Interviewer: The target is a response regulator from Azospirillaceae: MGAPHILLVDDEVLAIMALEQLLIDEGFRVTTAFDGKEALDLWGQDRFDALVTDIRMPVMTGDELARRVRGEKPGLPVVIASGYATGDVTQRLRATIPEPLAVLAKPIRVEDVVGALKRMLPAGQ

The starting minibinder is: MSKKERIKFLERRAKQLKVIVEKLRKIYPDKETIKENIPKVIGKIVDDPEDFEYLRKAMNAYIDQ

Modelled complex:
Amino acid sequence: MGAPHILLVDDEVLAIMALEQLLIDEGFRVTTAFDGKEALDLWGQDRFDALVTDIRMPVMTGDELARRVRGEKPGLPVVIASGYATGDVTQRLRATIPEPLAVLAKPIRVEDVVGALKRMLPAGQ
Amino acid sequence: MSKKERIKFLERRAKQLKVIVEKLRKIYPDKETIKENIPKVIGKIVDDPEDFEYLRKAMNAYIDQ
């Protein structure tokens, strides 16, 4: 079994680089995209075990991206990060995007992302 | 965290930051622009203000090489 392969999507270059490197150190294989269109192109070119995406992005929101990739892989683990993760936003996401789903408030901690991924992904044995 | 454990943590973070700096050199050819932006990266991977300043200074020196 290879390392779990994460599609990491965020339009903020420095945030994506930081999270990518820390996820790699935690044993994940990571492919990055800077918007939802790029993410969908990459999604079609490789196999992914989870999606980690920011919710607010210019071309396509993270929730729309999640719904599209879930159309092809319905059980795909999804982590959504939001800088405006108020109770209303979080509640709407959980009502409209099926499990497995984690919604994380910014500022994001890598430990929370890793914890969510390990919880949602099958044991890597 | 013991002093030995903190040193190991900082060494790991510095290694990660050096990888990131090398990627930033491909995006930002100007050293000063990299130095202006590297604190944003450090702030995402450390919480302790003393660790932040240590890594900021270490990365500025590394960027100048």

Designer: All structures and outcomes here are computed predictions, plausible but untested by experiment.

Interviewer: What does Glu11→Gln/Ile27→Lys do in the binder's first helix?

Designer: Glu11 has no steady target contact, while Ile27 rests against target Met17. The modelled interface deteriorates, and no reliable pose emerges. Lysine may be a poor partner for that hydrophobic methionine.

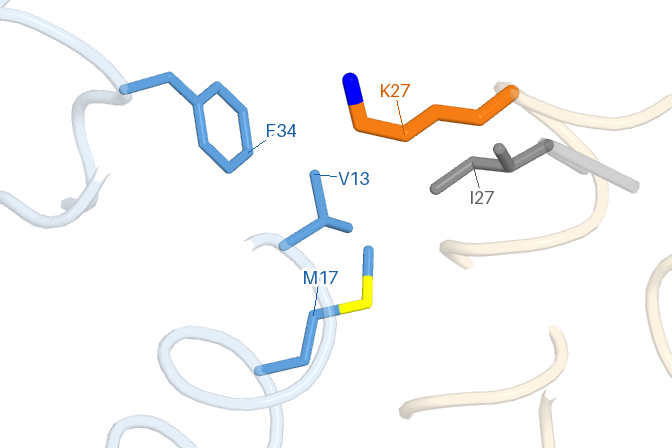
Ile27→Lys, with the old side chain gray, the new one orange, and target Val13, Met17 and Phe34 blue. The close-ups each come from a single predicted structure, whose polar contacts are dashed; the discussion ignores those that don't recur across predictions.

Interviewer: And Lys8→Glu/Ala61→Glu, in helices 1 and 3?

Designer: Neither residue steadily touches the target, and predicted binding is about the same. The glutamates also sit outside the interface, though binder Lys44 gains a salt bridge to target Glu12.

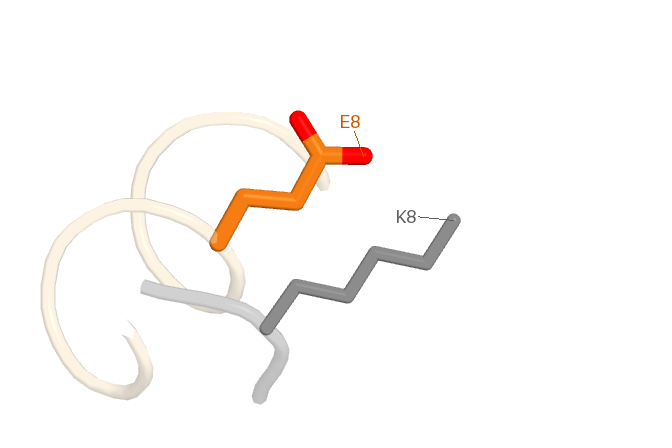
Lys8→Glu, with no target residue close enough to draw.

Interviewer: What about Lys44→Ala/Ile45→Arg in helix 2?

Designer: Lys44 contacts target Ala15, and Ile45 target Leu22. The variant is predicted to bind far worse, with no dependable placement. Shortening one side chain and charging its neighbor probably spoils hydrophobic packing.

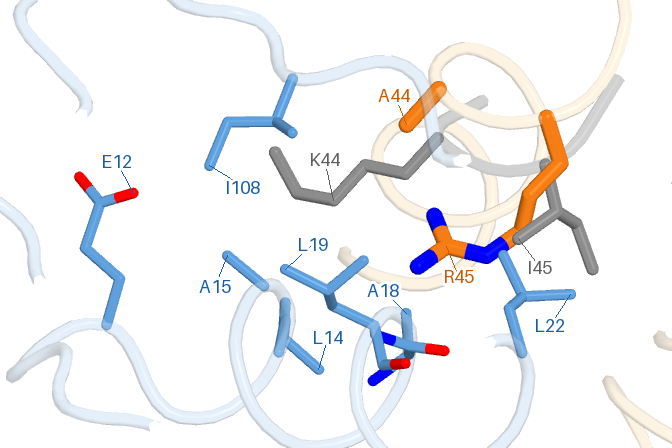
Lys44→Ala/Ile45→Arg near target Leu14, Ala15, Ala18 and Leu22.

Interviewer: How does Gln16→Arg/Lys44→Phe fare?

Designer: Gln16, in helix 1, touches target Gln21 and Leu22 and hydrogen-bonds to Asp25; Lys44 meets target Ala15. The modelled interface improves, making this the running best. Arg16 forms a salt bridge with target Asp25 and a hydrogen bond with Gln21, while Phe44 covers target Leu14, Ala15 and Ala18. Binder Arg13 now touches target Leu22 and pairs with Asp25, and binder Ile45 reaches target Ala18. Both charge pairing and broader hydrophobic coverage could contribute.

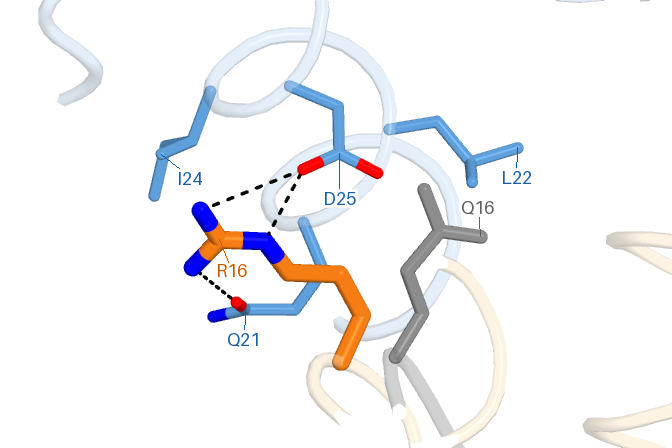
Gln16→Arg beside target Gln21, Leu22, Ile24 and Asp25.

Interviewer: From there, what does Arg12→Lys/Tyr28→Trp do?

Designer: Arg12, in helix 1, grazes target Asp25, and the loop residue Tyr28 grazes target Leu14. Predicted binding worsens. Both replacements settle more fully against those partners, so the contacts don't explain the loss.

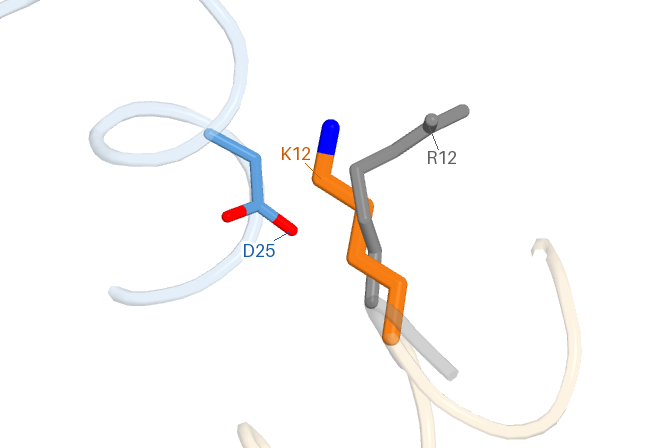
Arg12→Lys beside target Asp25.

Interviewer: And Ile20→Leu/Tyr28→Trp?

Designer: Ile20, in helix 1, lies against target Met17 and Gln21; Tyr28 skims target Leu14. The modelled interface deteriorates sharply, leaving the pose uncertain. Trp28 allows a pose in the previous step, so I suspect isoleucine's branching matters at position 20.

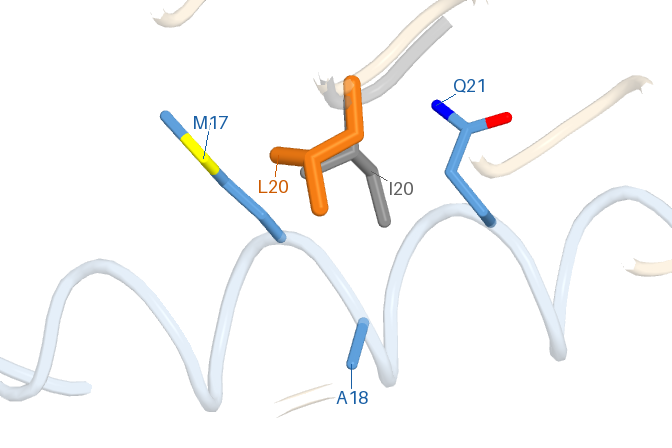
Ile20→Leu, overlaid on the earlier pose, with target Met17, Ala18 and Gln21.

Interviewer: What happens with Leu24→Arg/Lys40→Glu?

Designer: Leu24, in helix 1, contacts target Leu14 and Met17; Lys40, in helix 2, shares that leucine. Predicted binding is much worse, without a trustworthy pose. Putting arginine's charge into that hydrophobic patch is a plausible cause.

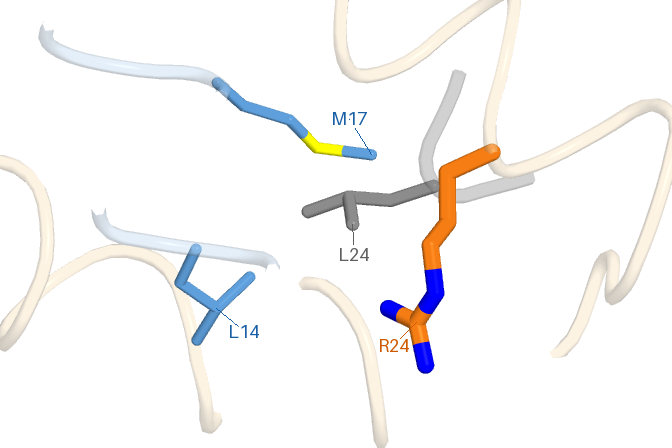
Leu24→Arg, overlaid on the earlier pose, with target Leu14 and Met17.

Interviewer: And with Arg13→Val/Asn37→His?

Designer: Arg13, in helix 1, touches target Leu22 and pairs with Asp25; Asn37, in helix 2, meets target Leu14. The modelled interface deteriorates greatly, and placement is unclear. Valine cannot keep the salt bridge, though histidine may also fit poorly.

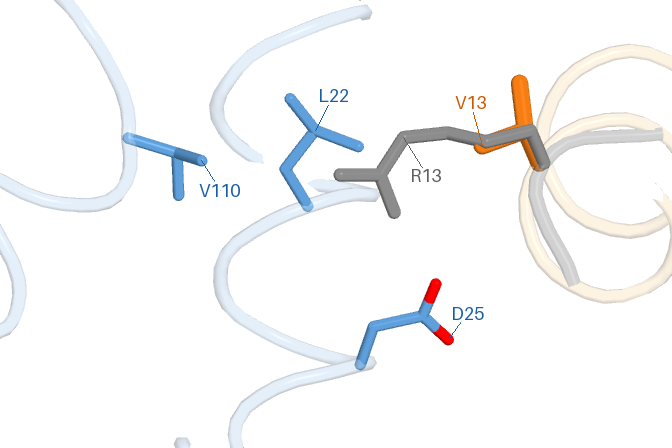
Arg13→Val, overlaid on the earlier pose, with target Leu22, Asp25 and Val110.

Interviewer: What about Arg16→Lys/Tyr28→His?

Designer: Arg16 bonds with target Gln21 and Asp25, while Tyr28 brushes target Leu14. This variant is predicted to bind far worse and has no settled pose. Lysine keeps the charge but may not bridge both partners as arginine does; histidine's share is unknown.

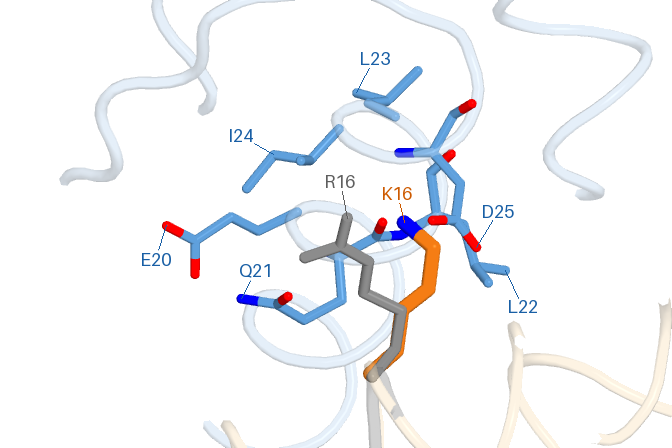
Arg16→Lys, overlaid on the earlier pose, with target residues including Gln21 and Asp25.

Interviewer: How does Lys40→Thr/Ile45→Met fare?

Designer: Lys40 contacts target Leu14, and Ile45 target Ala18 and Leu22. The design is predicted to bind better and becomes the running best. The partners stay the same, so contacts alone don't explain it. Flexible methionine or compact threonine may simply fit more comfortably.

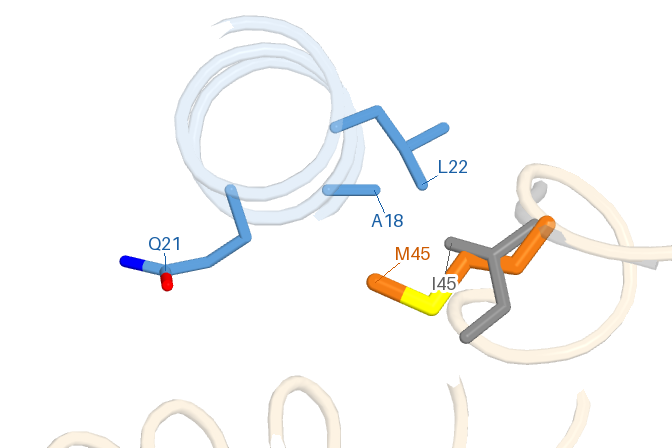
Ile45→Met beside target Ala18, Gln21 and Leu22.

Interviewer: What does Lys23→Glu/Leu24→Glu do in helix 1?

Designer: Lys23 touches target Met17 and forms a salt bridge with Glu20; Leu24 covers target Leu14 and Met17. The modelled interface deteriorates severely, with no reliable pose. Probably one glutamate repels target Glu20 while the other puts charge against hydrophobic side chains.

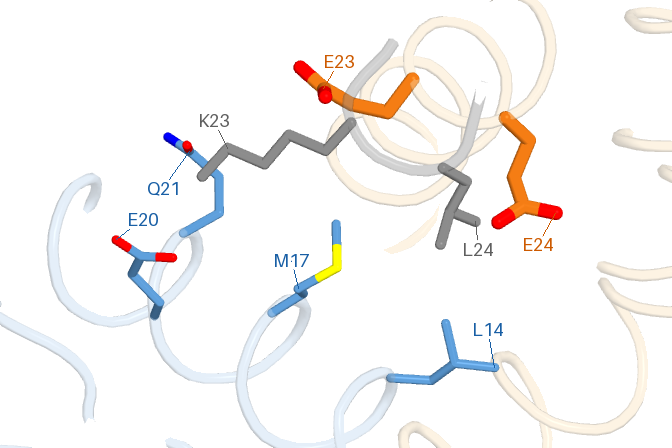
Lys23→Glu/Leu24→Glu near target Leu14, Met17, Glu20 and Gln21.

Interviewer: And Arg16→Gln/Phe44→Leu?

Designer: Arg16 bonds with target Gln21 and Asp25; Phe44 spans target Leu14, Ala15 and Ala18. Predicted binding worsens. Gln16 merely rests on target Gln21, and Leu44 misses target Leu14. Those losses apparently outweigh a new salt bridge from binder Arg12 to target Asp25.

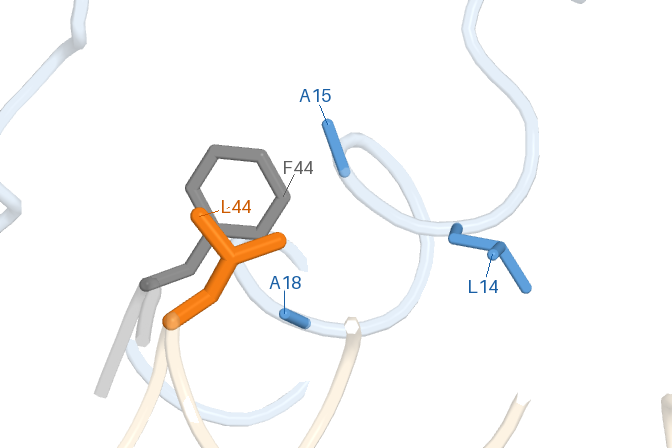
Phe44→Leu beside target Leu14, Ala15 and Ala18.

Interviewer: What about Ile20→Gln/Tyr28→Leu?

Designer: Ile20 sits against target Met17 and Gln21, with Tyr28 just reaching target Leu14. Predicted binding is far worse, and the pose is unresolved. This again suggests position 20 needs isoleucine's hydrophobic shape, although both its replacements come with a loop edit.

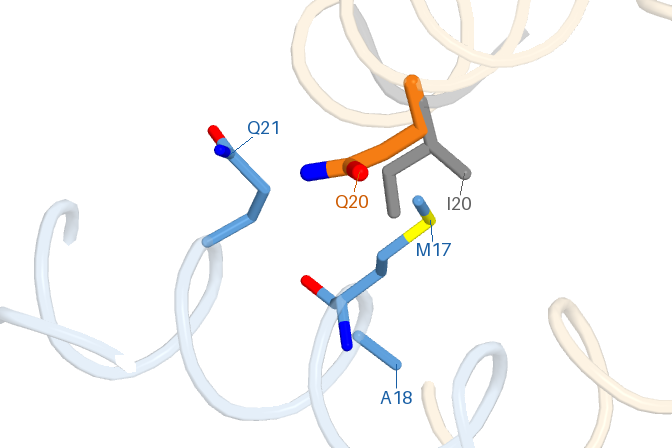
Ile20→Gln, overlaid on the earlier pose, with target Met17, Ala18 and Gln21.

Interviewer: What happens with Arg16→Gln/Phe44→Tyr?

Designer: Arg16 engages target Gln21 and Asp25, and Phe44 target Leu14, Ala15 and Ala18. The modelled interface holds about level, so the running best stays. Gln16 loses arginine's bonds, but Tyr44 keeps the ring's contacts. Binder Arg12 pairs with target Asp25, while binder Arg13 leaves target Leu22. Alongside the same glutamine, tyrosine fares better than leucine, perhaps by reaching target Leu14.

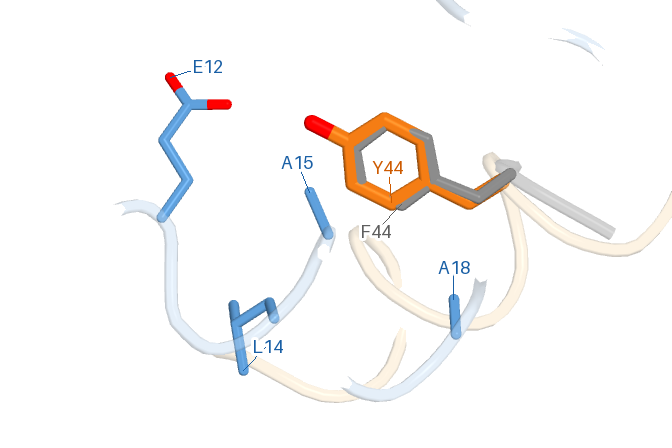
Phe44→Tyr beside target Glu12, Leu14, Ala15 and Ala18.

Interviewer: And Thr40→Glu/Phe44→Lys?

Designer: Both original residues touch target Leu14, and Phe44 also covers target Ala15 and Ala18. Predicted binding hardly changes, and the running best stands. Glu40 keeps the leucine contact; Lys44 keeps only the alanines. The contacts don't explain why losing the ring is tolerated, though Glu40 and Lys44, a helical turn apart, might stabilize each other.

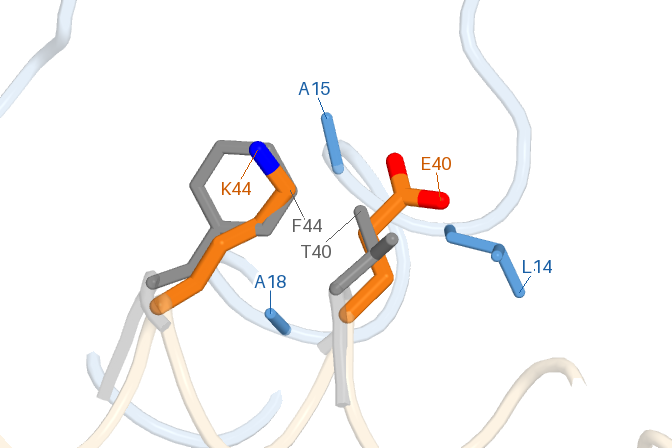
Thr40→Glu/Phe44→Lys near target Leu14, Ala15 and Ala18.

Interviewer: What about Phe44→Tyr/Asp47→Met?

Designer: Phe44 covers that same patch. Asp47, in a loop, forms a salt bridge with target Arg109 but lies near target Glu111. The modelled interface improves, giving a new running best. Tyr44 retains target Leu14, Ala15 and Ala18, while Met47 has no steady partner. Relieving repulsion may outweigh the lost bridge, or tyrosine may supply the gain.

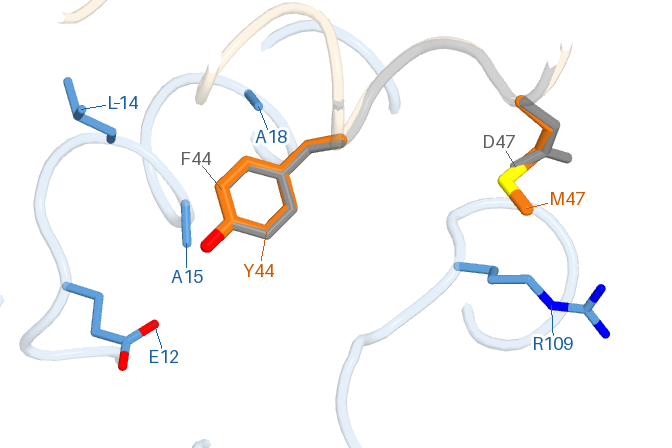
Phe44→Tyr/Asp47→Met near target Glu12, Leu14, Ala15, Ala18 and Arg109.

Interviewer: How does Arg16→Glu/Tyr44→Ala fare?

Designer: Arg16 bonds with target Gln21 and Asp25; Tyr44 covers target Leu14 and both alanines. Predicted binding is much worse. Glu16 keeps its neighbors but brings negative charge beside target Asp25, and Ala44 only grazes target Ala18, Leu22 and Ile108. Repulsion and lost packing probably combine, although binder Lys23 gains contact with target Met17.

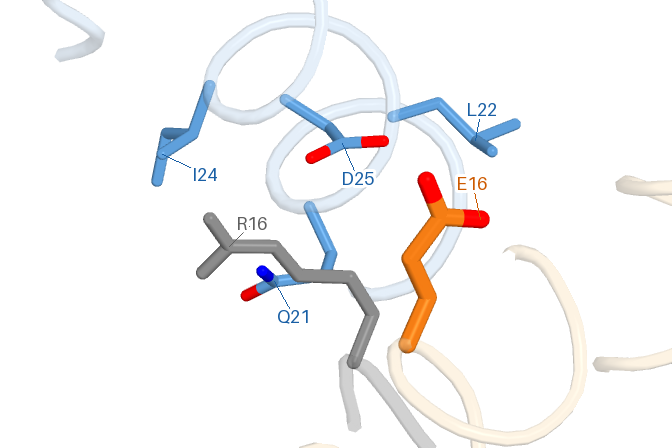
Arg16→Glu beside target Gln21, Leu22, Ile24 and Asp25.

Interviewer: And Ala14→Ile/Arg16→Gln in helix 1?

Designer: Binder Ala14 has no steady partner, while Arg16 engages target Gln21 and Asp25. The modelled interface deteriorates. Ile14 gains no steady contact, and Gln16 touches both of arginine's partners, hydrogen-bonding to the aspartate. That neutral bond probably cannot replace a salt bridge.

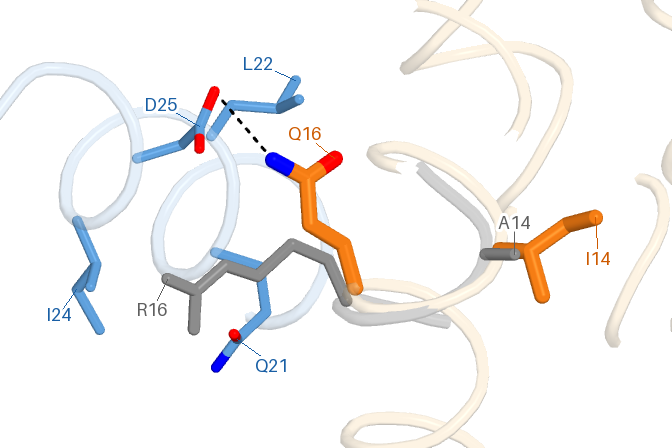
Ala14→Ile/Arg16→Gln, shown with target Gln21, Leu22, Ile24 and Asp25.

Interviewer: What does Arg16→Gln/Thr40→Lys do?

Designer: Arg16 holds target Gln21 and Asp25, and Thr40 meets target Leu14. The variant is predicted to bind worse. Gln16 hydrogen-bonds to target Asp25 but loses Gln21. Lys40 keeps the leucine and adds a salt bridge to target Glu12, apparently too little compensation.

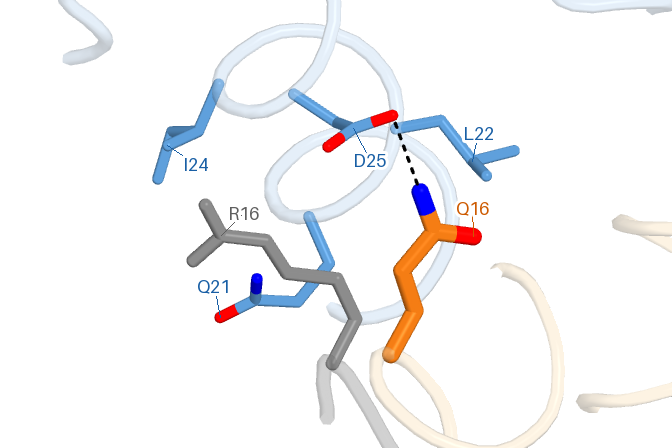
Arg16→Gln beside target Gln21, Leu22, Ile24 and Asp25.

Interviewer: Which design is best overall?

Designer: The one carrying Gln16→Arg/Lys40→Thr/Lys44→Tyr/Ile45→Met/Asp47→Met. It is predicted to bind far better than the start, with a confidently modelled interface: MSKKERIKFLERRAKRLKVIVEKLRKIYPDKETIKENIPTVIGYMVMDPEDFEYLRKAMNAYIDQ

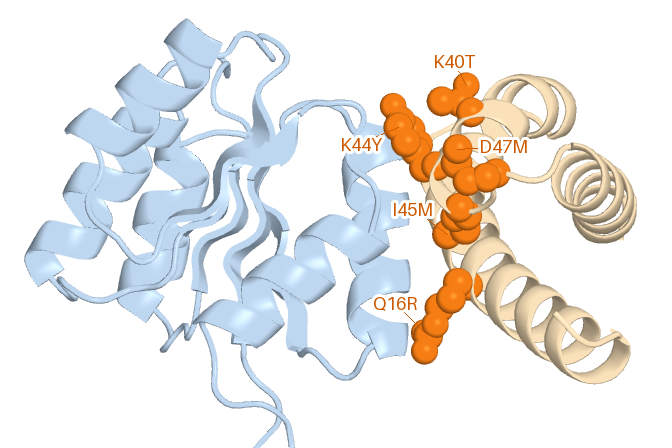
The final complex, with the target pale blue, the binder pale orange, and side chains that differ from the start as orange spheres.

Interviewer: What does this target want from a binder?

Designer: The predictions favor positive charges facing the target's acidic residues: binder Arg13 and Arg16 toward Asp25, and binder Lys23 toward Glu20. They also favor hydrophobic packing, with Ile20 and Leu24 on target Met17, Met45 on target Ala18 and Leu22, and preferably an aromatic ring at 44 across target Leu14, Ala15 and Ala18. Binder Val19 rests on target Gln21, while binder Asn37, Thr40 and Val41 gather around target Leu14.

Because the edits come in pairs, individual preferences remain inferences. Still, the predictions argue against charge at binder positions 24 and 45, acidic residues at 16 and 23, and alanine at 44, and they urge caution over even conservative replacements of Arg16 or Ile20.